# Nanobody substitutions against a nitrogen fixation protein

The target is a nitrogen fixation protein from a Rhodocyclaceae bacterium, possibly a single domain of it. The site combines β-strands, a neighboring helix and nearby loops, with both charged and nonpolar side chains.

Target sequence: MTRVAIATQGFSQVSRHAGRAREWIVAELAGEGEAFSFVRITLAAEEILHLATEDKPHPLDGVELFVAGSAGEGFVRHMARRGAEVVLTGETDPQRVCELLSSARALPEPGFDPTRVLCRIRDLFSRH

Starting nanobody (VHH): QVQLVESGGGLVQAGGSLRLSCAASGITISDYAMGWYRQAPGKERELVAGIGRFYGSTYYADSVKGRFTISRDNAKNTVYLQMNSLKPEDTAVYYCAAKKRGFGGYFYWGQGTQVTVSS

The two are predicted to dock like this:
């Protein structure tokens, strides 16, 4: 199981502000082609990752991969010091992020043209 | 029992190169975020380079960016740090580290290997 956290606004759009994001979708990825589950987590204002310390339990403990639309160098450094990867994506739909990750497919890069057919064709089929 | 064993340290002239190795046993490194830390006398231990387990994304401290390269060989269960264009400021004990559970998790540490860069 791999725990992934997606920064969101309102749980409907991938956020561009990972360190200050309060609304996260946390997914448990069981492996390629396996079913996944996710939950919505709302951080308290003092629990945003910009302010997080390792001396207290945190709602995002155990996350190995953080996904956002953008992140500052300080956030990336902070997550690297804690052994977590940060990936940035142009995908705006958090559900599609989960689907791409669960199938071991690359995420669209930030500023990526959303009209690329191959990535969009799979999303259409997986909603069926 | 988890063991991380560093090797490849030593004395080198400024401008020179060294390659550090970290052989792991008791864990499979592909399941871990791996990293190299260093600690000079009187200073705090700092993350020098890291490599993630999911995408293999790399991180480098600003002071080593462009000079150091982290890599891993999962078949040999070994992590490397190629250190080029070494400076006296790179003198430190270098530690291999493995991080279980990502954010909020815990580290396994190696014993360290000394790197000394003479001017």

Residues are numbered sequentially along each chain, not by an antibody scheme. All structures here are computed, and all outcomes come from assessing the modelled interface, not from measurement. Each variant is made from and compared with the template, the best design so far.

## F103L

What happens when leucine replaces Phe103 in the binder's CDR3?

F103L is predicted to be helpful and enters the template. Leucine keeps the backbone hydrogen bonds to target Gly62 and Val63 and still nestles against Leu60, Phe66 and Arg82, but gives up the ring's contacts with target Leu49, His58 and Met79. Those losses do not explain the gain; a smaller side chain may simply fit more comfortably.

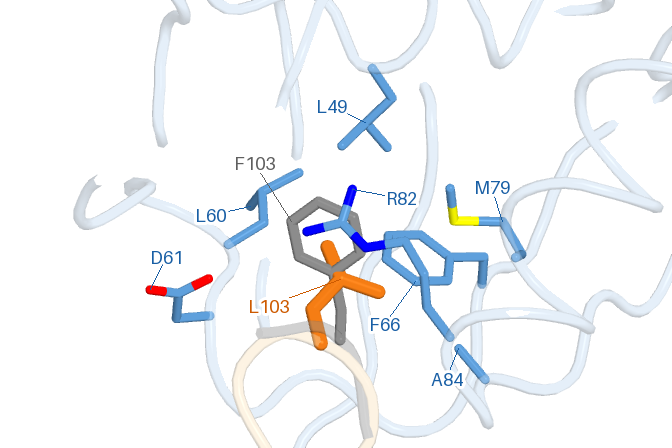
F103L is shown with the old side chain gray, the new one orange and target residues, including Leu60, Phe66 and Arg82, blue. Here and below, any dashes link polar atoms that lie close in one sampled model; the description keeps to bonds found in a majority of the models.

## K99N

How does asparagine compare with lysine at CDR3 position 99?

K99N ranks better and is carried forward. Lysine leans on target Arg82 and hydrogen-bonds to its backbone, whereas asparagine retains only the contact with target Gly83. Removing a positive charge beside an arginine may be worth more than the lost bond.

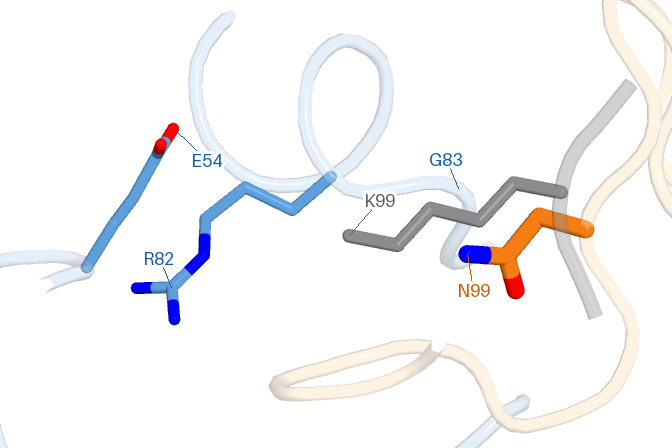
K99N is shown with target Glu54, Arg82 and Gly83.

## S57N and N99K

What if CDR2 takes S57N while N99K restores the lysine?

The pair comes out behind in the prediction. Binder Asn57 keeps serine's bonds to target Glu85 and adds one to the target's Val86 backbone. Binder Lys99 regains its bond to target Arg82, but binder Phe107 loses contact with that arginine. The previous variant makes lysine the likelier cause, although S57N is not tested alone.

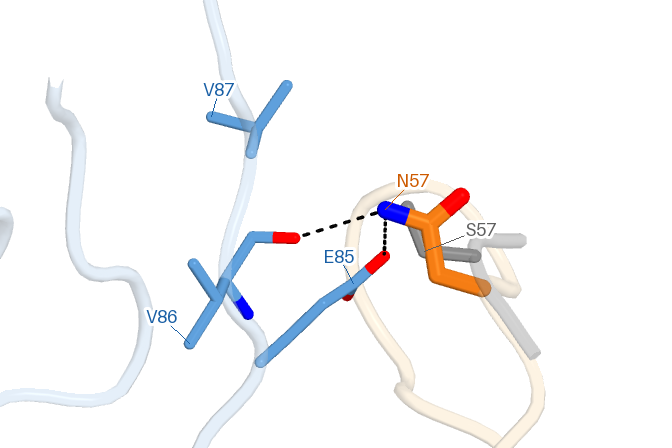
S57N appears beside target Glu85, Val86 and Val87.

## G56L and F107L

How do leucines fare at position 56 in CDR2 and 107 in CDR3?

G56L with F107L is strongly disfavored by the calculation. Binder Leu56 reaches target Leu101 and Ala106 but loses glycine's backbone bond to Glu85, while binder residue 107 trades target Arg82 for Phe125. Binder Tyr37, Arg53 and Ser57 also lose hydrogen bonds. Glycine may permit a loop shape that leucine cannot adopt, but either substitution could be responsible.

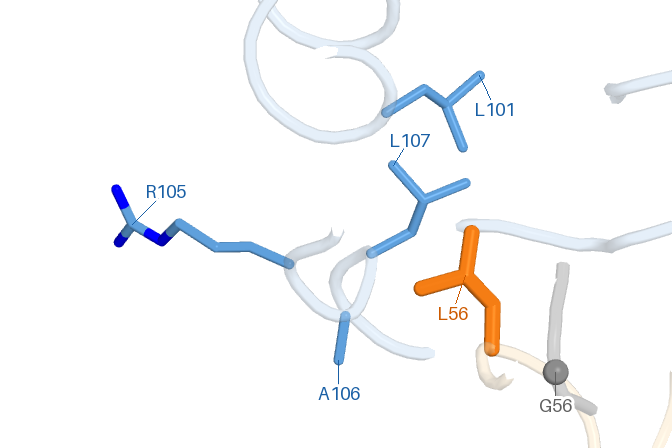
G56L is shown near target Leu101 and Ala106, with the old binder laid onto the new pose.

## G102D

What does aspartate do in place of the binder's Gly102?

G102D is predicted to be deleterious. This CDR3 glycine only brushes the target, including acidic Glu64, and aspartate finds no stable partner. The pose shifts: binder Lys65 gains a salt bridge to target Glu73, but binder Tyr37 and Arg53 lose their bonds to target Arg81 and Thr2. Added bulk or charge repulsion may displace the loop.

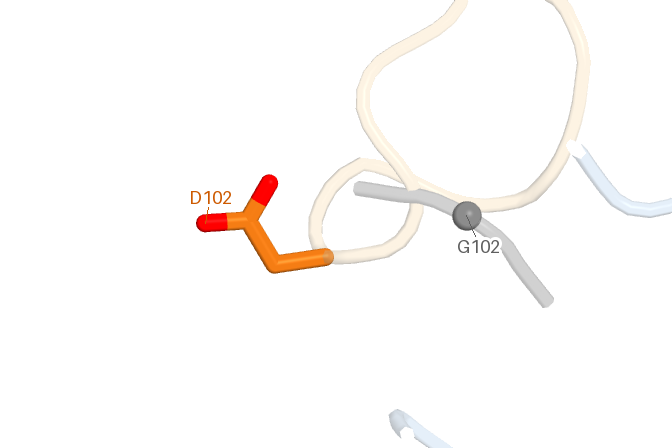
G102D is shown with the old binder laid onto the new pose.

## Y55F

What follows from removing the hydroxyl of binder Tyr55?

Y55F is predicted to be neutral, and the template keeps tyrosine. In CDR2, either ring rests on target Leu65, Val87 and Leu101, and the backbone bond to target Glu85 persists. The hydroxyl appears dispensable on this nonpolar patch.

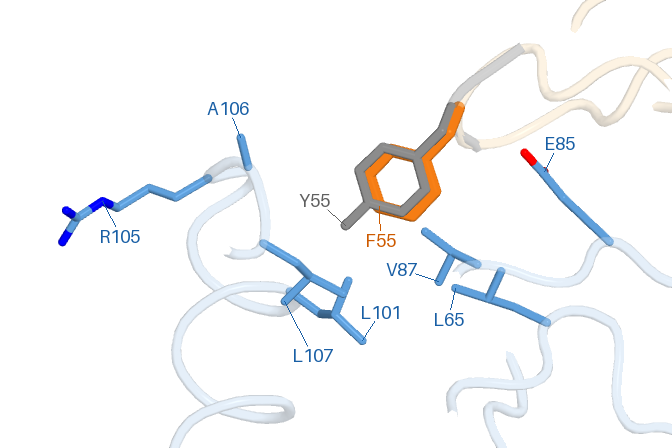
Y55F is shown with target Leu65, Glu85, Val87 and Leu101.

## F54V and Y55V

How do valines compare with the neighboring aromatic residues of CDR2?

F54V with Y55V comes out ahead, and both join the template. Binder Val54 touches target Thr2, Glu64 and Leu65, as phenylalanine does. Binder Val55 keeps target Leu65 but no longer reaches Val87 or Leu101. Both preserve their backbone bonds to target Glu85. Valine's preference for an extended backbone may suit binding along a strand, though neither substitution can be credited alone.

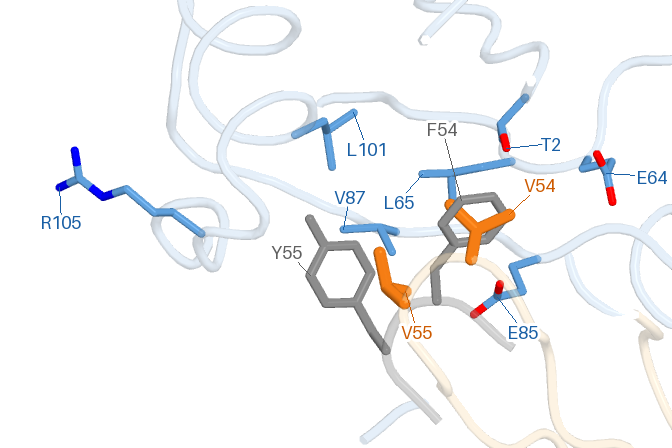
F54V and Y55V are shown with target Thr2, Glu64, Leu65, Glu85 and Val87.

## V54Q and F107D

What results from pairing V54Q in CDR2 with F107D in CDR3?

This variant ranks far worse. In the template, binder Val54 lies against target Thr2, Glu64 and Leu65, and binder Phe107 against target Arg82. The variant cannot be placed reliably, so its contacts are unknown. Losing nonpolar surface in both loops is a plausible cause.

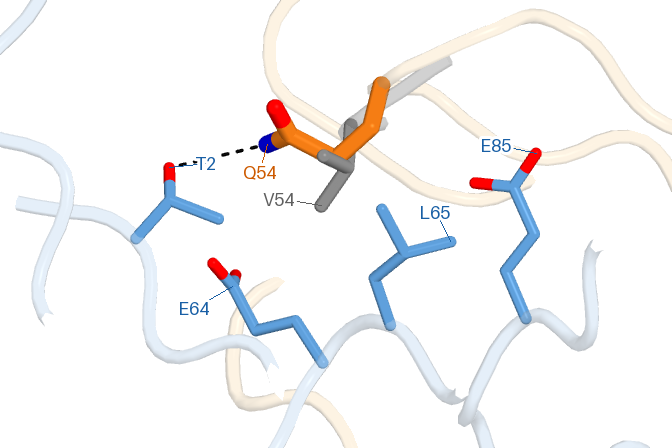
V54Q is drawn with target Thr2, Glu64, Leu65 and Glu85.

## R101I and G104A

How does CDR3 respond to R101I together with G104A?

The combination is predicted to be very harmful. Both original residues merely graze the target, and neither replacement makes firm contact. Between them, however, binder Leu103 loses its backbone bonds to target Gly62 and Val63. One or both positions probably help shape the loop.

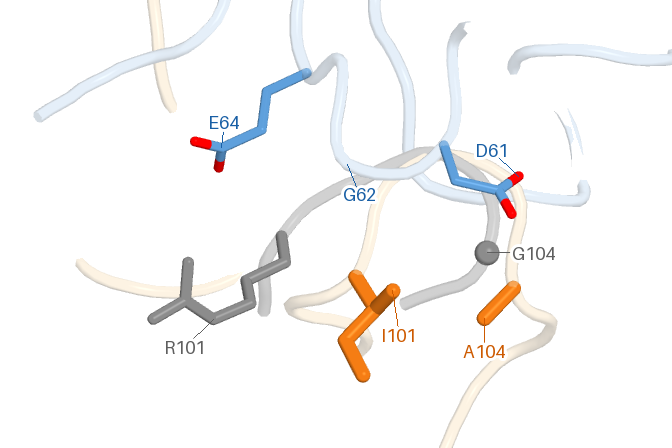
R101I and G104A appear with target Asp61, Gly62 and Glu64.

## L103V and F107W

What if CDR3 position 103 shrinks while 107 grows?

L103V with F107W is predicted to be harmless, but brings no clear gain and is not kept. Valine preserves the backbone bonds while losing target Leu60 and Met79. Tryptophan stays on target Arg82 and adds Gly83, and binder Tyr37 loses its bond to target Arg81. These changes may be minor or may offset each other.

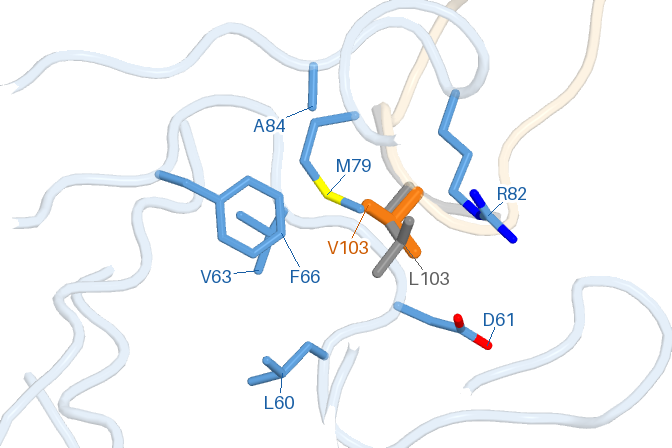
L103V is shown among target Leu60, Asp61, Phe66, Met79 and Arg82.

## R53Q

How does glutamine fare in place of the binder's Arg53?

The calculation disfavors R53Q. From CDR2, arginine forms a salt bridge with target Glu64 and a hydrogen bond with target Thr2. Glutamine loses both, although it hydrogen-bonds to Glu64 and keeps the backbone bond to target Glu85. A neutral amide seems an incomplete substitute for the charge pair.

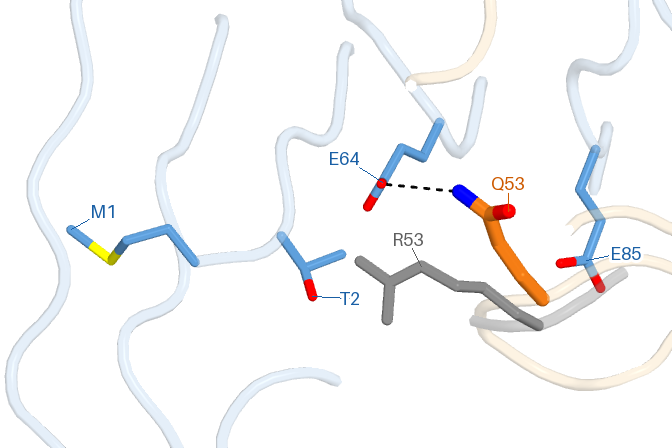
R53Q is shown beside target Met1, Thr2, Glu64 and Glu85.

## S57D and G102W

What is the effect of S57D in CDR2 combined with G102W in CDR3?

The pair falls far behind the template, and the prediction gives no trustworthy arrangement of the complex. Serine hydrogen-bonds to target Glu85, which aspartate might repel, and tryptophan might not fit where glycine skims target Val63 and Gly83. The two effects cannot be separated.

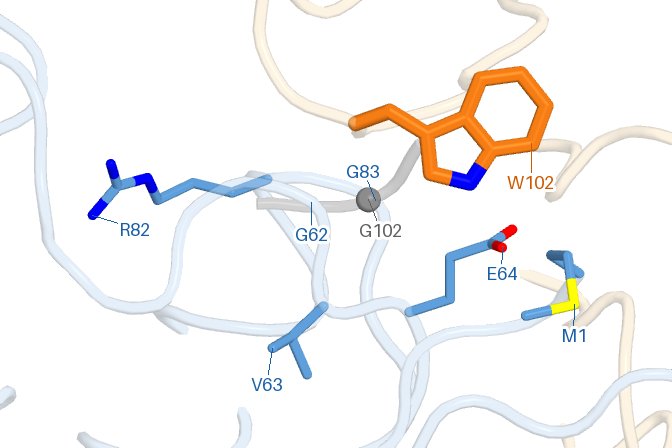
G102W is shown near target Val63, Glu64, Arg82 and Gly83, with the variant laid onto the template's pose.

## G102M

What about uncharged, flexible methionine at binder position 102?

G102M ranks far worse. Methionine makes no lasting contact, while binder Tyr37, Tyr59 and Leu103 lose interactions with target Arg81, Val76 and Leu60, respectively. Since aspartate is also disfavored, the position probably needs glycine's small size or backbone freedom.

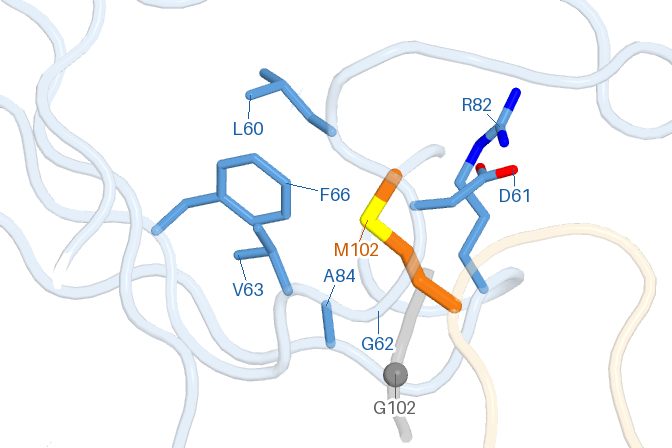
G102M appears with target Leu60, Val63, Phe66 and Arg82.

## L103V

What does L103V do on its own?

It is predicted to be neutral, and leucine stays in the template. Valine again loses target Leu60 and Met79 but retains Asp61, Phe66, Arg82 and the backbone bonds to Gly62 and Val63. These shared interactions seem to matter more than leucine's extra reach.

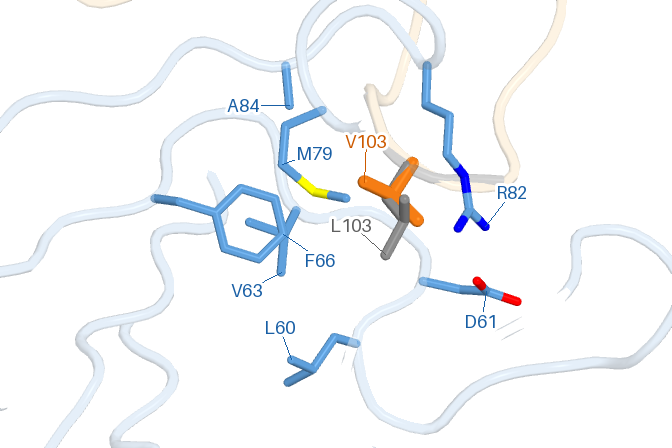
L103V is drawn with target Leu60, Val63, Phe66 and Met79.

## R53F and Y59F

How do phenylalanines fare at CDR2 positions 53 and 59?

R53F with Y59F is predicted to be strongly deleterious. Binder Phe53 touches target Glu64 but offers neither the salt bridge nor the bond to Thr2. Binder Phe59 stays against target Arg77 and Ala80 but loses Val76. The result agrees with R53Q, although Y59F may contribute.

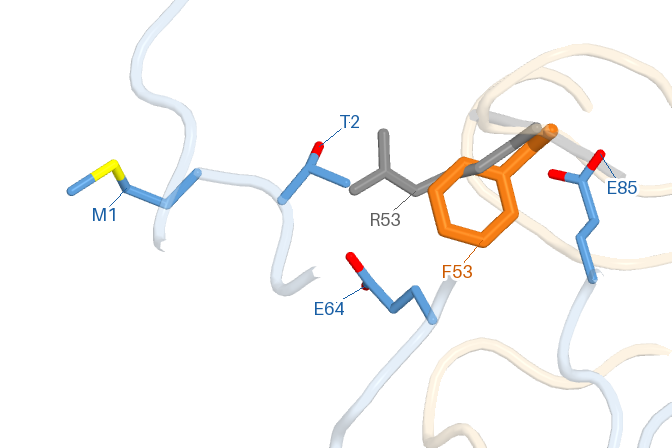
R53F is shown with target Met1, Thr2, Glu64 and Glu85.

## The design and its interface

The best design carries F54V, Y55V, K99N and F103L. It ranks far better than the starting nanobody, and its interface is predicted with confidence.

Final sequence: QVQLVESGGGLVQAGGSLRLSCAASGITISDYAMGWYRQAPGKERELVAGIGRVVGSTYYADSVKGRFTISRDNAKNTVYLQMNSLKPEDTAVYYCAANKRGLGGYFYWGQGTQVTVSS

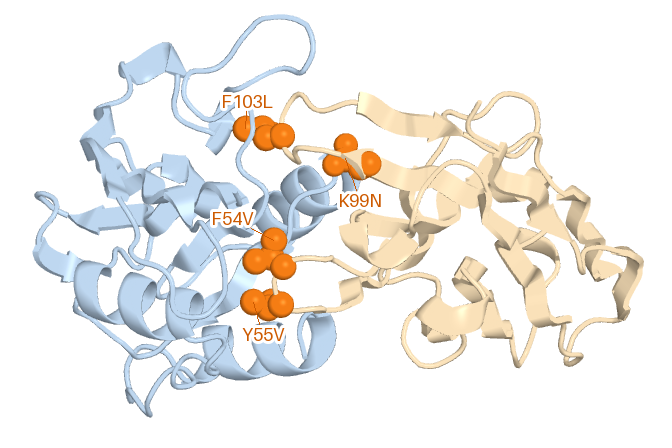
The whole complex is shown with the target pale blue, the binder pale orange and side chains that differ from the start as orange spheres.

The predictions favor a binder anchored by backbone hydrogen bonds, from CDR2 residues 53 to 57 to target Glu85, and from CDR3 residue 103 to target Gly62 and Val63. Binder Tyr37, Leu47 and Tyr59 support these anchors along the target helix.

Among binder side chains, they favor arginine at 53 opposite target Glu64, paired valines at 54 and 55 over target Leu65, asparagine over lysine at 99, and leucine or valine at 103 against target Phe66. They also favor keeping binder Gly102. On the weaker evidence of paired substitutions, binder Gly56, Ser57, Arg101, Gly104 and an aromatic residue at 107 are worth retaining. The changes to avoid are those that remove the salt bridge to target Glu64, add bulk at these loop glycines or break the backbone bonds, even when they create contacts elsewhere.